The target was a YopX protein domain-containing protein from Lactobacillus.

Target sequence: MNDQIKRGVVYNKVVNGRRFVVTRNGFDVSPEERKFYKNLARDWYCGYMQILPSDKEYALLRDDEDDLNGFYESDHIGDIYGIGGITFMGKFKIWPYEGYYLGFDTAHYFSRDVTEEEVIKATLDMEKGLEK

Starting minibinder sequence: RRRRRRRRRRLDPASLAAVLAANGVSPERAEAIVDHLAEKFPGANVYYVSDADDDDSDNSTLSFQDPDGDLVAQIPLYFFV

The predicted pose of the binder on its target:
Amino acid sequence: MNDQIKRGVVYNKVVNGRRFVVTRNGFDVSPEERKFYKNLARDWYCGYMQILPSDKEYALLRDDEDDLNGFYESDHIGDIYGIGGITFMGKFKIWPYEGYYLGFDTAHYFSRDVTEEEVIKATLDMEKGLEK
Amino acid sequence: RRRRRRRRRRLDPASLAAVLAANGVSPERAEAIVDHLAEKFPGANVYYVSDADDDDSDNSTLSFQDPDGDLVAQIPLYFFV
């Protein structure tokens, strides 16, 4: 019954002033709701890396909040890739998560078998793609 | 080295239905899915994130954000296709 006991924030740490968050996501589908879904819903992960005002990438996120095209065409994009590329940019306003974040998810067919541990590692590795 | 572009754009209900239809969902089913999502995540803004060169449902997601921009849900498009 309680698939949600493992859902929510599964990793939340500040490393050298930068927050990294991993969530486990999912939702229950009632028998009546199943007609809306062709594939069986399963849980997935999101990994988020905070972008700080001191990062060169910050100006791009602030100026291009709704348009990843501008972000990916910038010469400031390094190998901030996660697993399968960035699928989220935006801000959290709920403390302690407040700030701008880049994120990826494992809600794609190619990433369906990725483990929580692999997501945490990939999230931490996003920092290596920041421009120095 | 330039990377391939991704696109993120806000969808109103008609645009969301059009995205579903472009992926082979019948118009009637697309409307039903749109209504279902509005009921399940009331008040959320819907954003479509896709690869600019490969608009395949396997590489696309719907992000649901409240009016303040906080992420409410993120659902792979292939769940519906």

All structures and binding outcomes described here were predicted by computation, and none was measured experimentally.

## Candidate 1

R3P, R6W and Q74H together had a positive predicted effect relative to the starting binder. In the binder's first strand, Trp6 kept the arginine's contacts with target Tyr72, Gly84 and Gly85 and also reached Thr87, His108 and Phe110, a patch that plausibly suited a broad aromatic ring. Pro3 stayed against target Tyr81 but gave up a salt bridge to Asp79, while His74 still met target Asp105. Binder Asn59 gained hydrogen bonds to the backbone of target Tyr109 and Phe110. No mutation could be credited alone, and all three were carried forward.

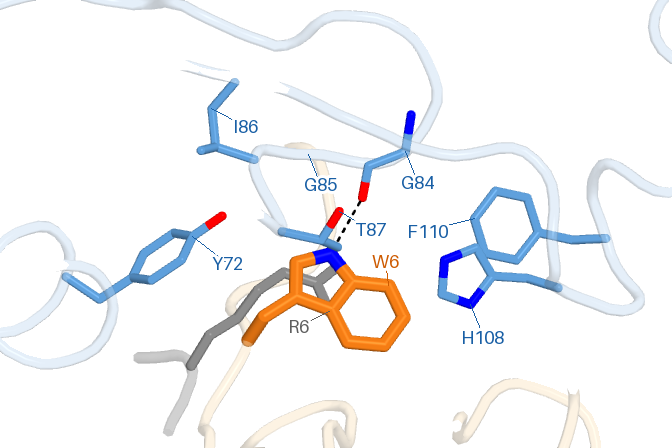
R6W is shown near target Gly85, Thr87, His108 and Phe110, with the old side chain gray, the new one orange and target residues blue. Each close-up shows one of several predicted models, with close polar atoms joined by dashes; the discussion ignores those that don't recur across predictions.

## Candidate 2

The predicted effect of adding T61V and F79E was positive. Val61, in a binder strand, lay against target Ala107 and His108 as threonine had. In the binder's C-terminal loop, Glu79 gave up the phenylalanine's contacts with target Ala41 and Arg42, but its side chain hydrogen-bonded to the backbone of Lys38 and Asn39. A carboxylate can accept bonds from exposed backbone amides, which may explain the gain, although Val61 could also have contributed. This became the best design so far.

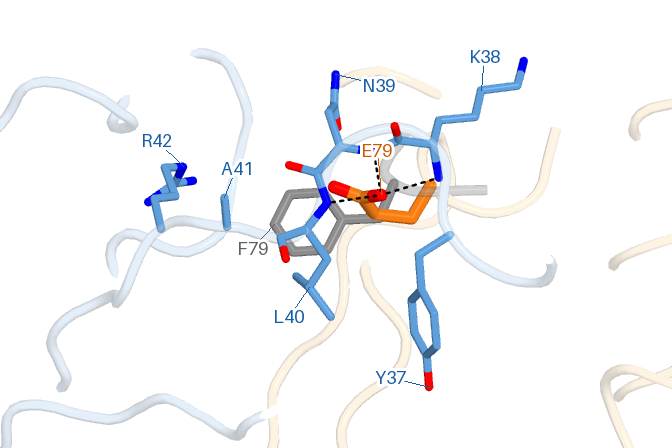
F79E is shown beside the target segment from Tyr37 to Arg42.

## Candidate 3

R10T with D68T had an essentially neutral predicted effect. Binder position 10, in the first strand, had no persistent target contact with either side chain, and the loop mutation at 68 removed only a marginal contact with target Lys93. Both sites appeared peripheral, and neither mutation was retained.

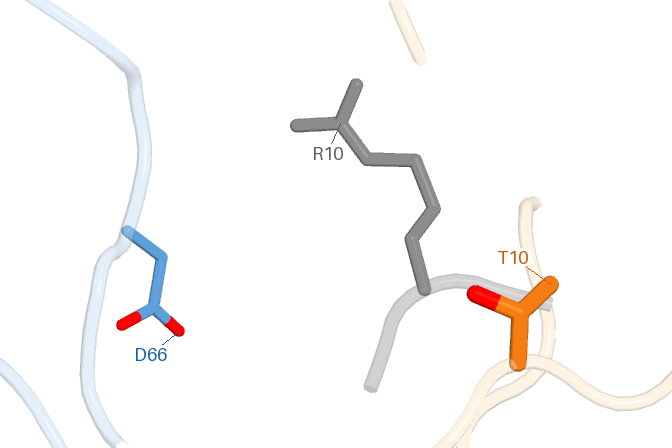
R10T is shown with target Asp66.

## Candidate 4

For R4A and F80S, the predicted effect was strongly negative, and the pair was dropped. In the binder's N-terminal loop, Ala4 preserved the backbone hydrogen bond to target Gly84 but lost the arginine's contact with Phe110. Near the other terminus, Ser80 only grazed target Asn39, whereas Phe80 had rested against Tyr37. Each mutation removed a large side chain from a target aromatic ring, so either could have been costly.

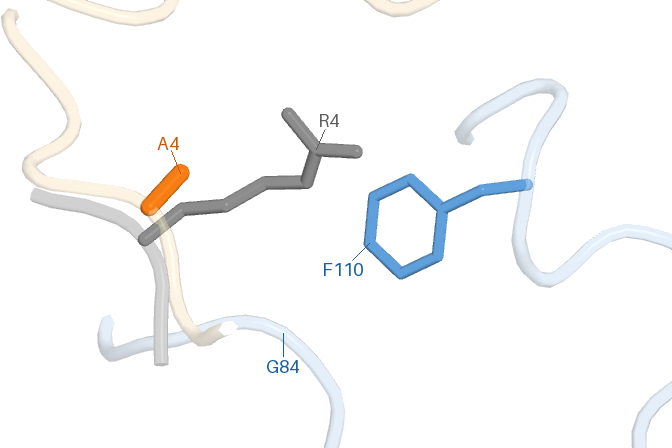
R4A is shown with target Gly84 and Phe110.

## Candidate 5

Combining W6Y with K40R gave a negative predicted effect, and neither was kept. Tyr6 still covered target Gly85, Thr87 and His108, but lacked the tryptophan's contact with Phe110 and its hydrogen bond to the Gly84 backbone. Binder Asn59 also lost its bonds to the backbone of target Tyr109 and Phe110. In the binder's second helix, Arg40 preserved the lysine's salt bridge to target Glu33, though with less packing there. The smaller ring at position 6 seemed the likelier cause.

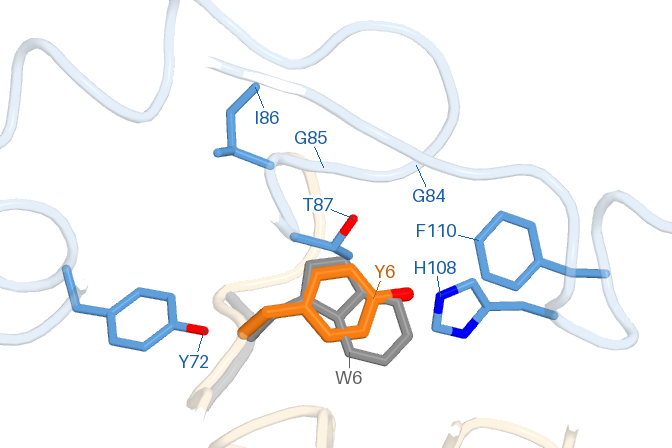
W6Y is shown near target Gly84, Gly85, Thr87, His108 and Phe110.

## Candidate 6

R8L and F80A produced a large negative predicted effect and were discarded. In the binder's first strand, Leu8 maintained contact with target Leu68, and its backbone formed a hydrogen bond to Asn69. Ala80 only brushed target Phe36 and Tyr37, and binder Ile75 also lost contact with Tyr37. As in candidate 4, a steep decline accompanied a small residue at 80, suggesting that the phenylalanine's packing against target Tyr37 mattered.

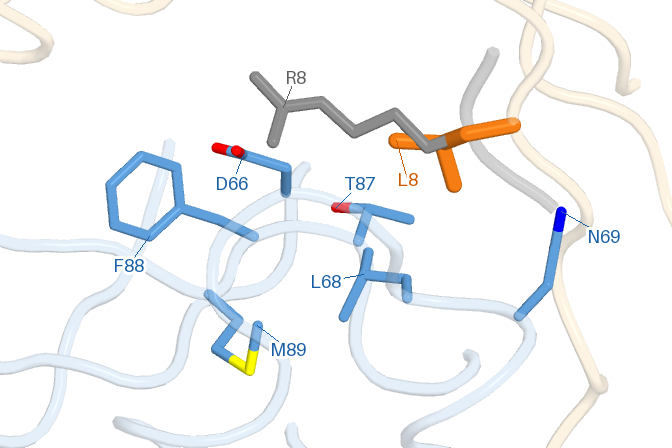
R8L is shown with nearby target residues, including Leu68 and Asn69.

## Candidate 7

When R8L was paired with E79K, the predicted effect was negative. Binder Leu8 behaved as before. Lys79 kept the main-chain bond to target Lys38 and gained a hydrogen bond to the Leu40 backbone, but lost the glutamate's side-chain bonds to Lys38 and Asn39 and its contact with Tyr37. An ammonium group cannot accept hydrogen bonds, which may account for the decline, although the role of Leu8 was unresolved. The pair was not retained.

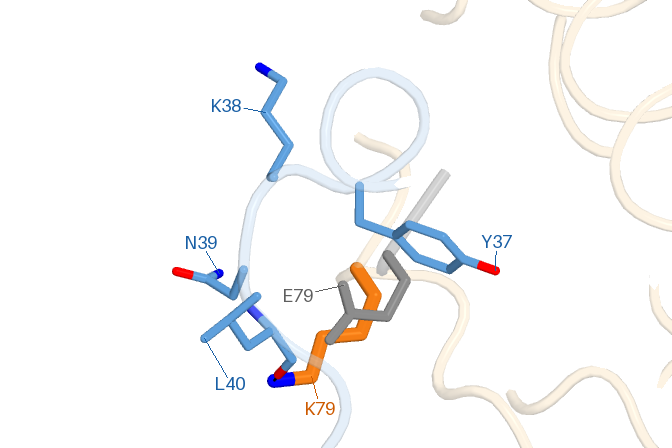
E79K is shown with target Tyr37, Lys38, Asn39 and Leu40.

## Candidate 8

The predicted effect of K40E and D58N was negative, leaving the best design so far unchanged. Binder Lys40 had lain against target Phe27, hydrogen-bonded to the Asp28 backbone and formed a salt bridge with Glu33. Glu40 lost these interactions and placed a like charge near Glu33. This reversal probably outweighed any benefit from the closer contact between binder loop residue Asn58 and target Tyr109.

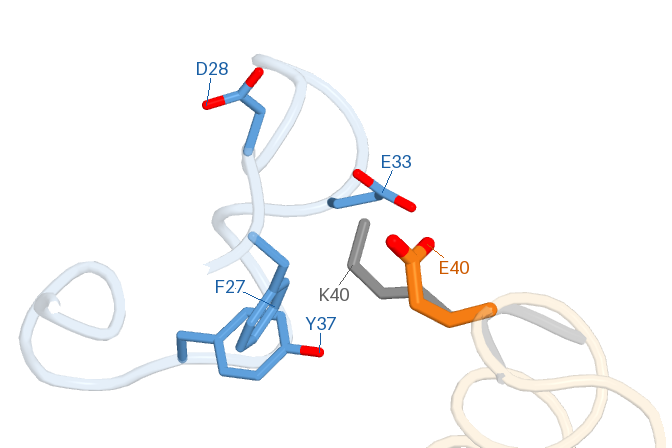
K40E is shown with target Phe27, Asp28, Glu33 and Tyr37.

## Candidate 9

F41V, N59I and V61A were together strongly negative in their predicted effect and were rejected. Val41, in a binder loop, no longer reached target Phe27, and Ala61 made only faint contact with target Ala107 and His108. Ile59 kept its main-chain bond to target His108 but, lacking the asparagine's amide, could not bond to the backbone of Tyr109 and Phe110. It also lost packing against Phe110. Each mutation removed interactions, so their shares could not be separated.

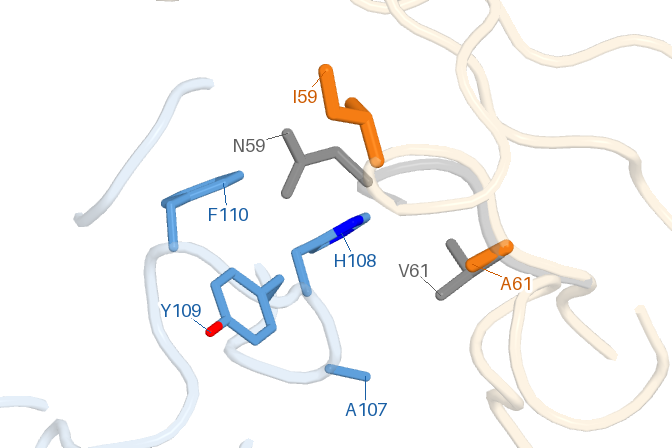
N59I and V61A are shown beside target Ala107, His108, Tyr109 and Phe110.

## Candidate 10

W6Y with the reversion E79F had a negative predicted effect and was not carried forward. Binder Tyr6 touched target Tyr72 and hydrogen-bonded to His108, but again lacked the interactions with Phe110 and Gly84, and binder Asn59 again lost its side-chain bonds. Phe79 spread over target Tyr37, Leu40, Ala41 and Arg42 at the expense of the glutamate's side-chain hydrogen bonds. The new contacts apparently did not compensate for these losses.

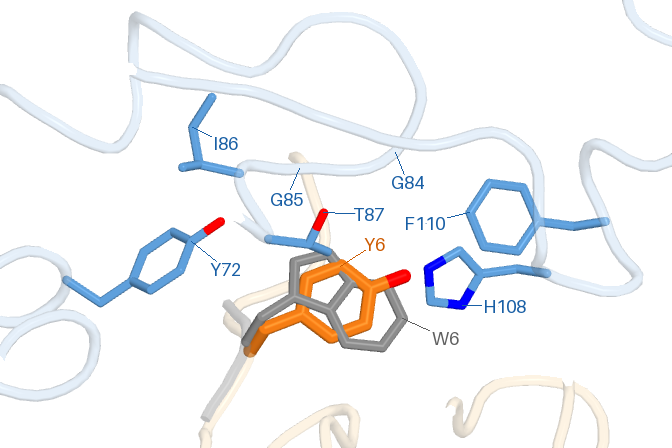
W6Y is shown near target Tyr72, Gly85, Thr87, His108 and Phe110.

## Candidate 11

A positive predicted effect followed from Y47V and S50E, both in the binder's second strand. Tyr47 had only grazed target Asp66, and Val47 had no persistent target contact, nor did either residue at position 50. Elsewhere, binder Tyr78 gained contact with target Asn39. The contacts did not readily explain the improvement, though valine's preference for strands might have helped the binder's fold. This became the best design so far.

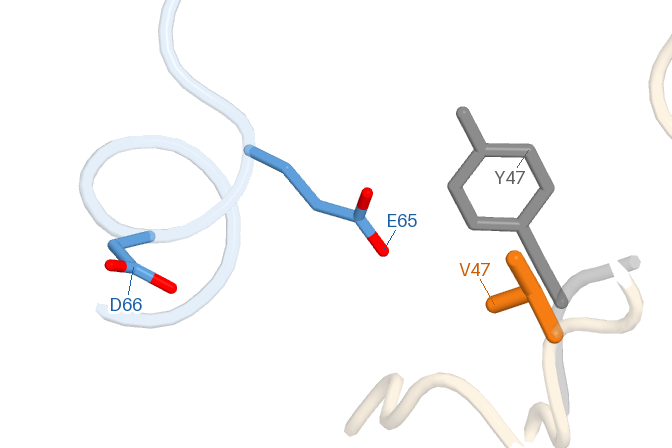
Y47V is shown with target Glu65 and Asp66.

## Candidate 12

With V49L and L71E, the predicted effect was negative, and both were set aside. Leu49, in the binder's second strand, reached target Thr87, whereas valine had only brushed His108. In a binder loop, however, Glu71 lost the leucine's packing against target Trp44 and made only marginal contacts with Cys46, Tyr48 and Phe88. A carboxylate was probably ill suited to this largely aromatic patch.

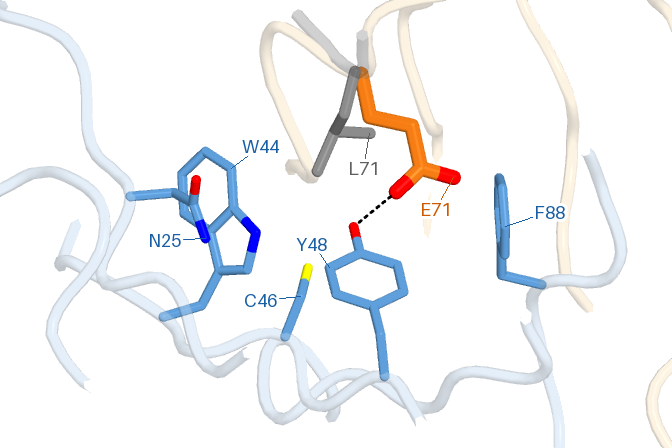
L71E is shown near target Trp44, Cys46, Tyr48 and Phe88.

## Candidate 13

N59T and I75V had a negative predicted effect and were not adopted. Binder Thr59 still touched target Phe110 and kept its main-chain bond to His108, but lost the bonds to the backbone of Tyr109 and Phe110. In the binder's fourth strand, Val75 retained contact with target Phe27 but not Tyr37. Both replacements may simply have been too short to reach their former partners.

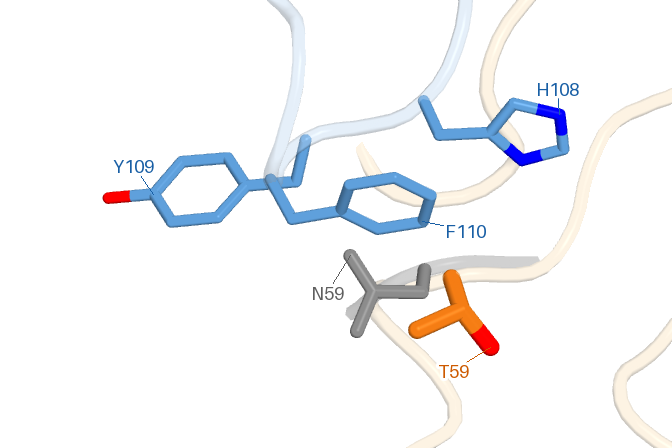
N59T is shown with target His108, Tyr109 and Phe110.

## Candidate 14

The predicted effect of P3Q, N59H and D68E was strongly negative, and none was kept. Binder Gln3 added target Gly78 and Gly85 to the proline's contact with Tyr81, but neighboring binder Arg4 lost its backbone bond to target Gly84. Glu68 lost only marginal contacts with target Lys93 and Ile94. His59 retained just the main-chain bond to target His108. Like isoleucine and threonine, it failed to reproduce the asparagine's side-chain bonds, which probably contributed to the decline.

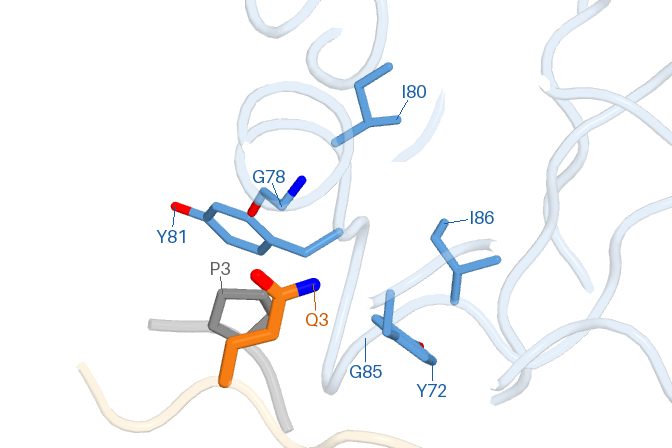
P3Q is shown near target Gly78, Tyr81 and Gly85.

## Candidate 15

R2H combined with E79D gave a negative predicted effect and was discarded. Position 2, in the binder's N-terminal loop, had no lasting target contact before or after. Asp79 formed main-chain bonds with target Lys38 and Asn39, but lost the side-chain bonds to their backbone and the contact with Tyr37. Because the charge was conserved, the result suggested that glutamate's extra length mattered.

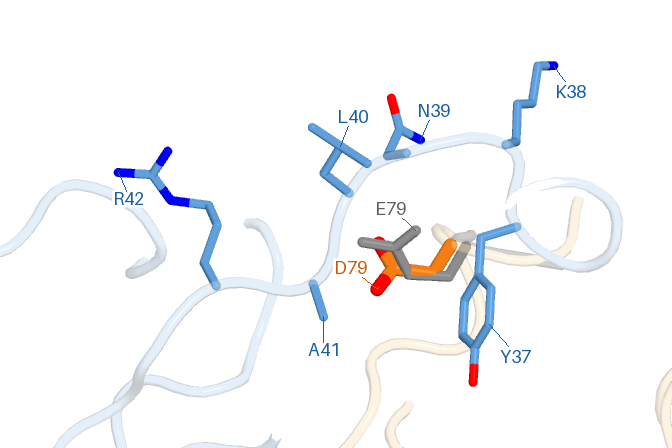
E79D is shown with nearby target residues, including Tyr37, Lys38 and Asn39.

## Candidate 16

For D55P and S57A, the predicted effect was negative, and neither was retained. These binder loop positions made no persistent target contact in either design, so direct contacts offered no explanation. Nearby, binder Asn59 lost its bond to the target Tyr109 backbone, while binder Asp58 gained one. Proline restricts backbone geometry and may have reshaped the loop.

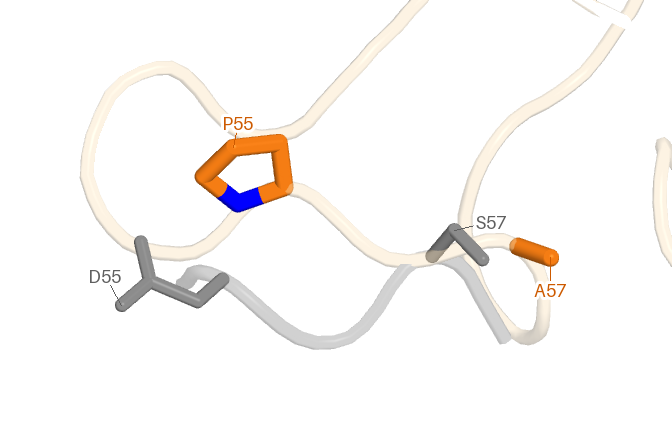
D55P and S57A are shown, with no target residue close enough to be drawn.

## Candidate 17

R7I and E79R had a large negative predicted effect and were rejected. Ile7, in the binder's first strand, only skimmed target Asn69, as arginine had. Arg79 touched target Tyr37 and Ala41 and kept the main-chain bond to Lys38, but lacked the glutamate's side-chain hydrogen bonds. Binder Ile75 also lost contact with target Tyr37. As with lysine, a positive side chain appeared poorly matched to this target loop, although Ile7 could not be ruled out as a cause.

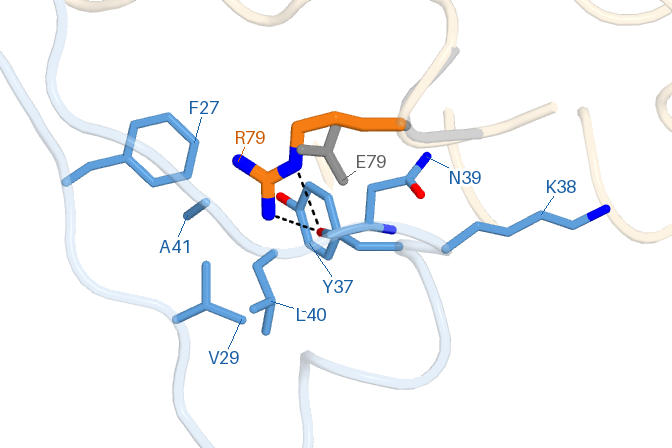
E79R is shown with nearby target residues, including Tyr37, Lys38, Asn39 and Ala41.

## Final design and target preferences

Candidate 11 was the best overall, carrying R3P, R6W, Y47V, S50E, T61V, Q74H and F79E. Its predicted improvement over the starting binder was large, and its interface was modelled with confidence.

Final sequence: RRPRRWRRRRLDPASLAAVLAANGVSPERAEAIVDHLAEKFPGANVVYVEDADDDDSDNSVLSFQDPDGDLVAHIPLYEFV

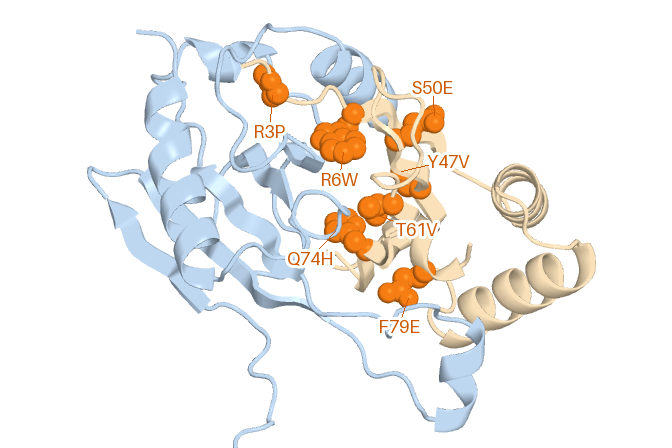
The final complex is shown with the target pale blue, the binder pale orange and side chains that differ from the start as orange spheres.

Because mutations were always combined, preferences at individual positions remained inferences. Around target Gly84 and His108 to Phe110, the predictions favored a broad tryptophan ring at binder position 6, an asparagine amide at 59 to bond with the target backbone, and packing from binder Arg4 and Val61. Around target Phe27 and Tyr37, they favored bulky hydrophobic side chains, namely binder Phe41, Ile75 and Phe80. They also favored a positive residue at binder position 40 facing target Glu33, leucine at 71 against target Trp44, and glutamate at 79, long enough to bond with the backbone of target Lys38 and Asn39. Binder His36 and Asp70 supplied further contacts, with target Tyr37 and the Phe92 to Trp95 segment respectively, but were never varied.

The predictions disfavored designs with small residues at binder position 80, acidic residues at 40 or 71, replacements for Asn59, tyrosine in place of Trp6, proline in the loop at 55, or a basic or shortened side chain at 79.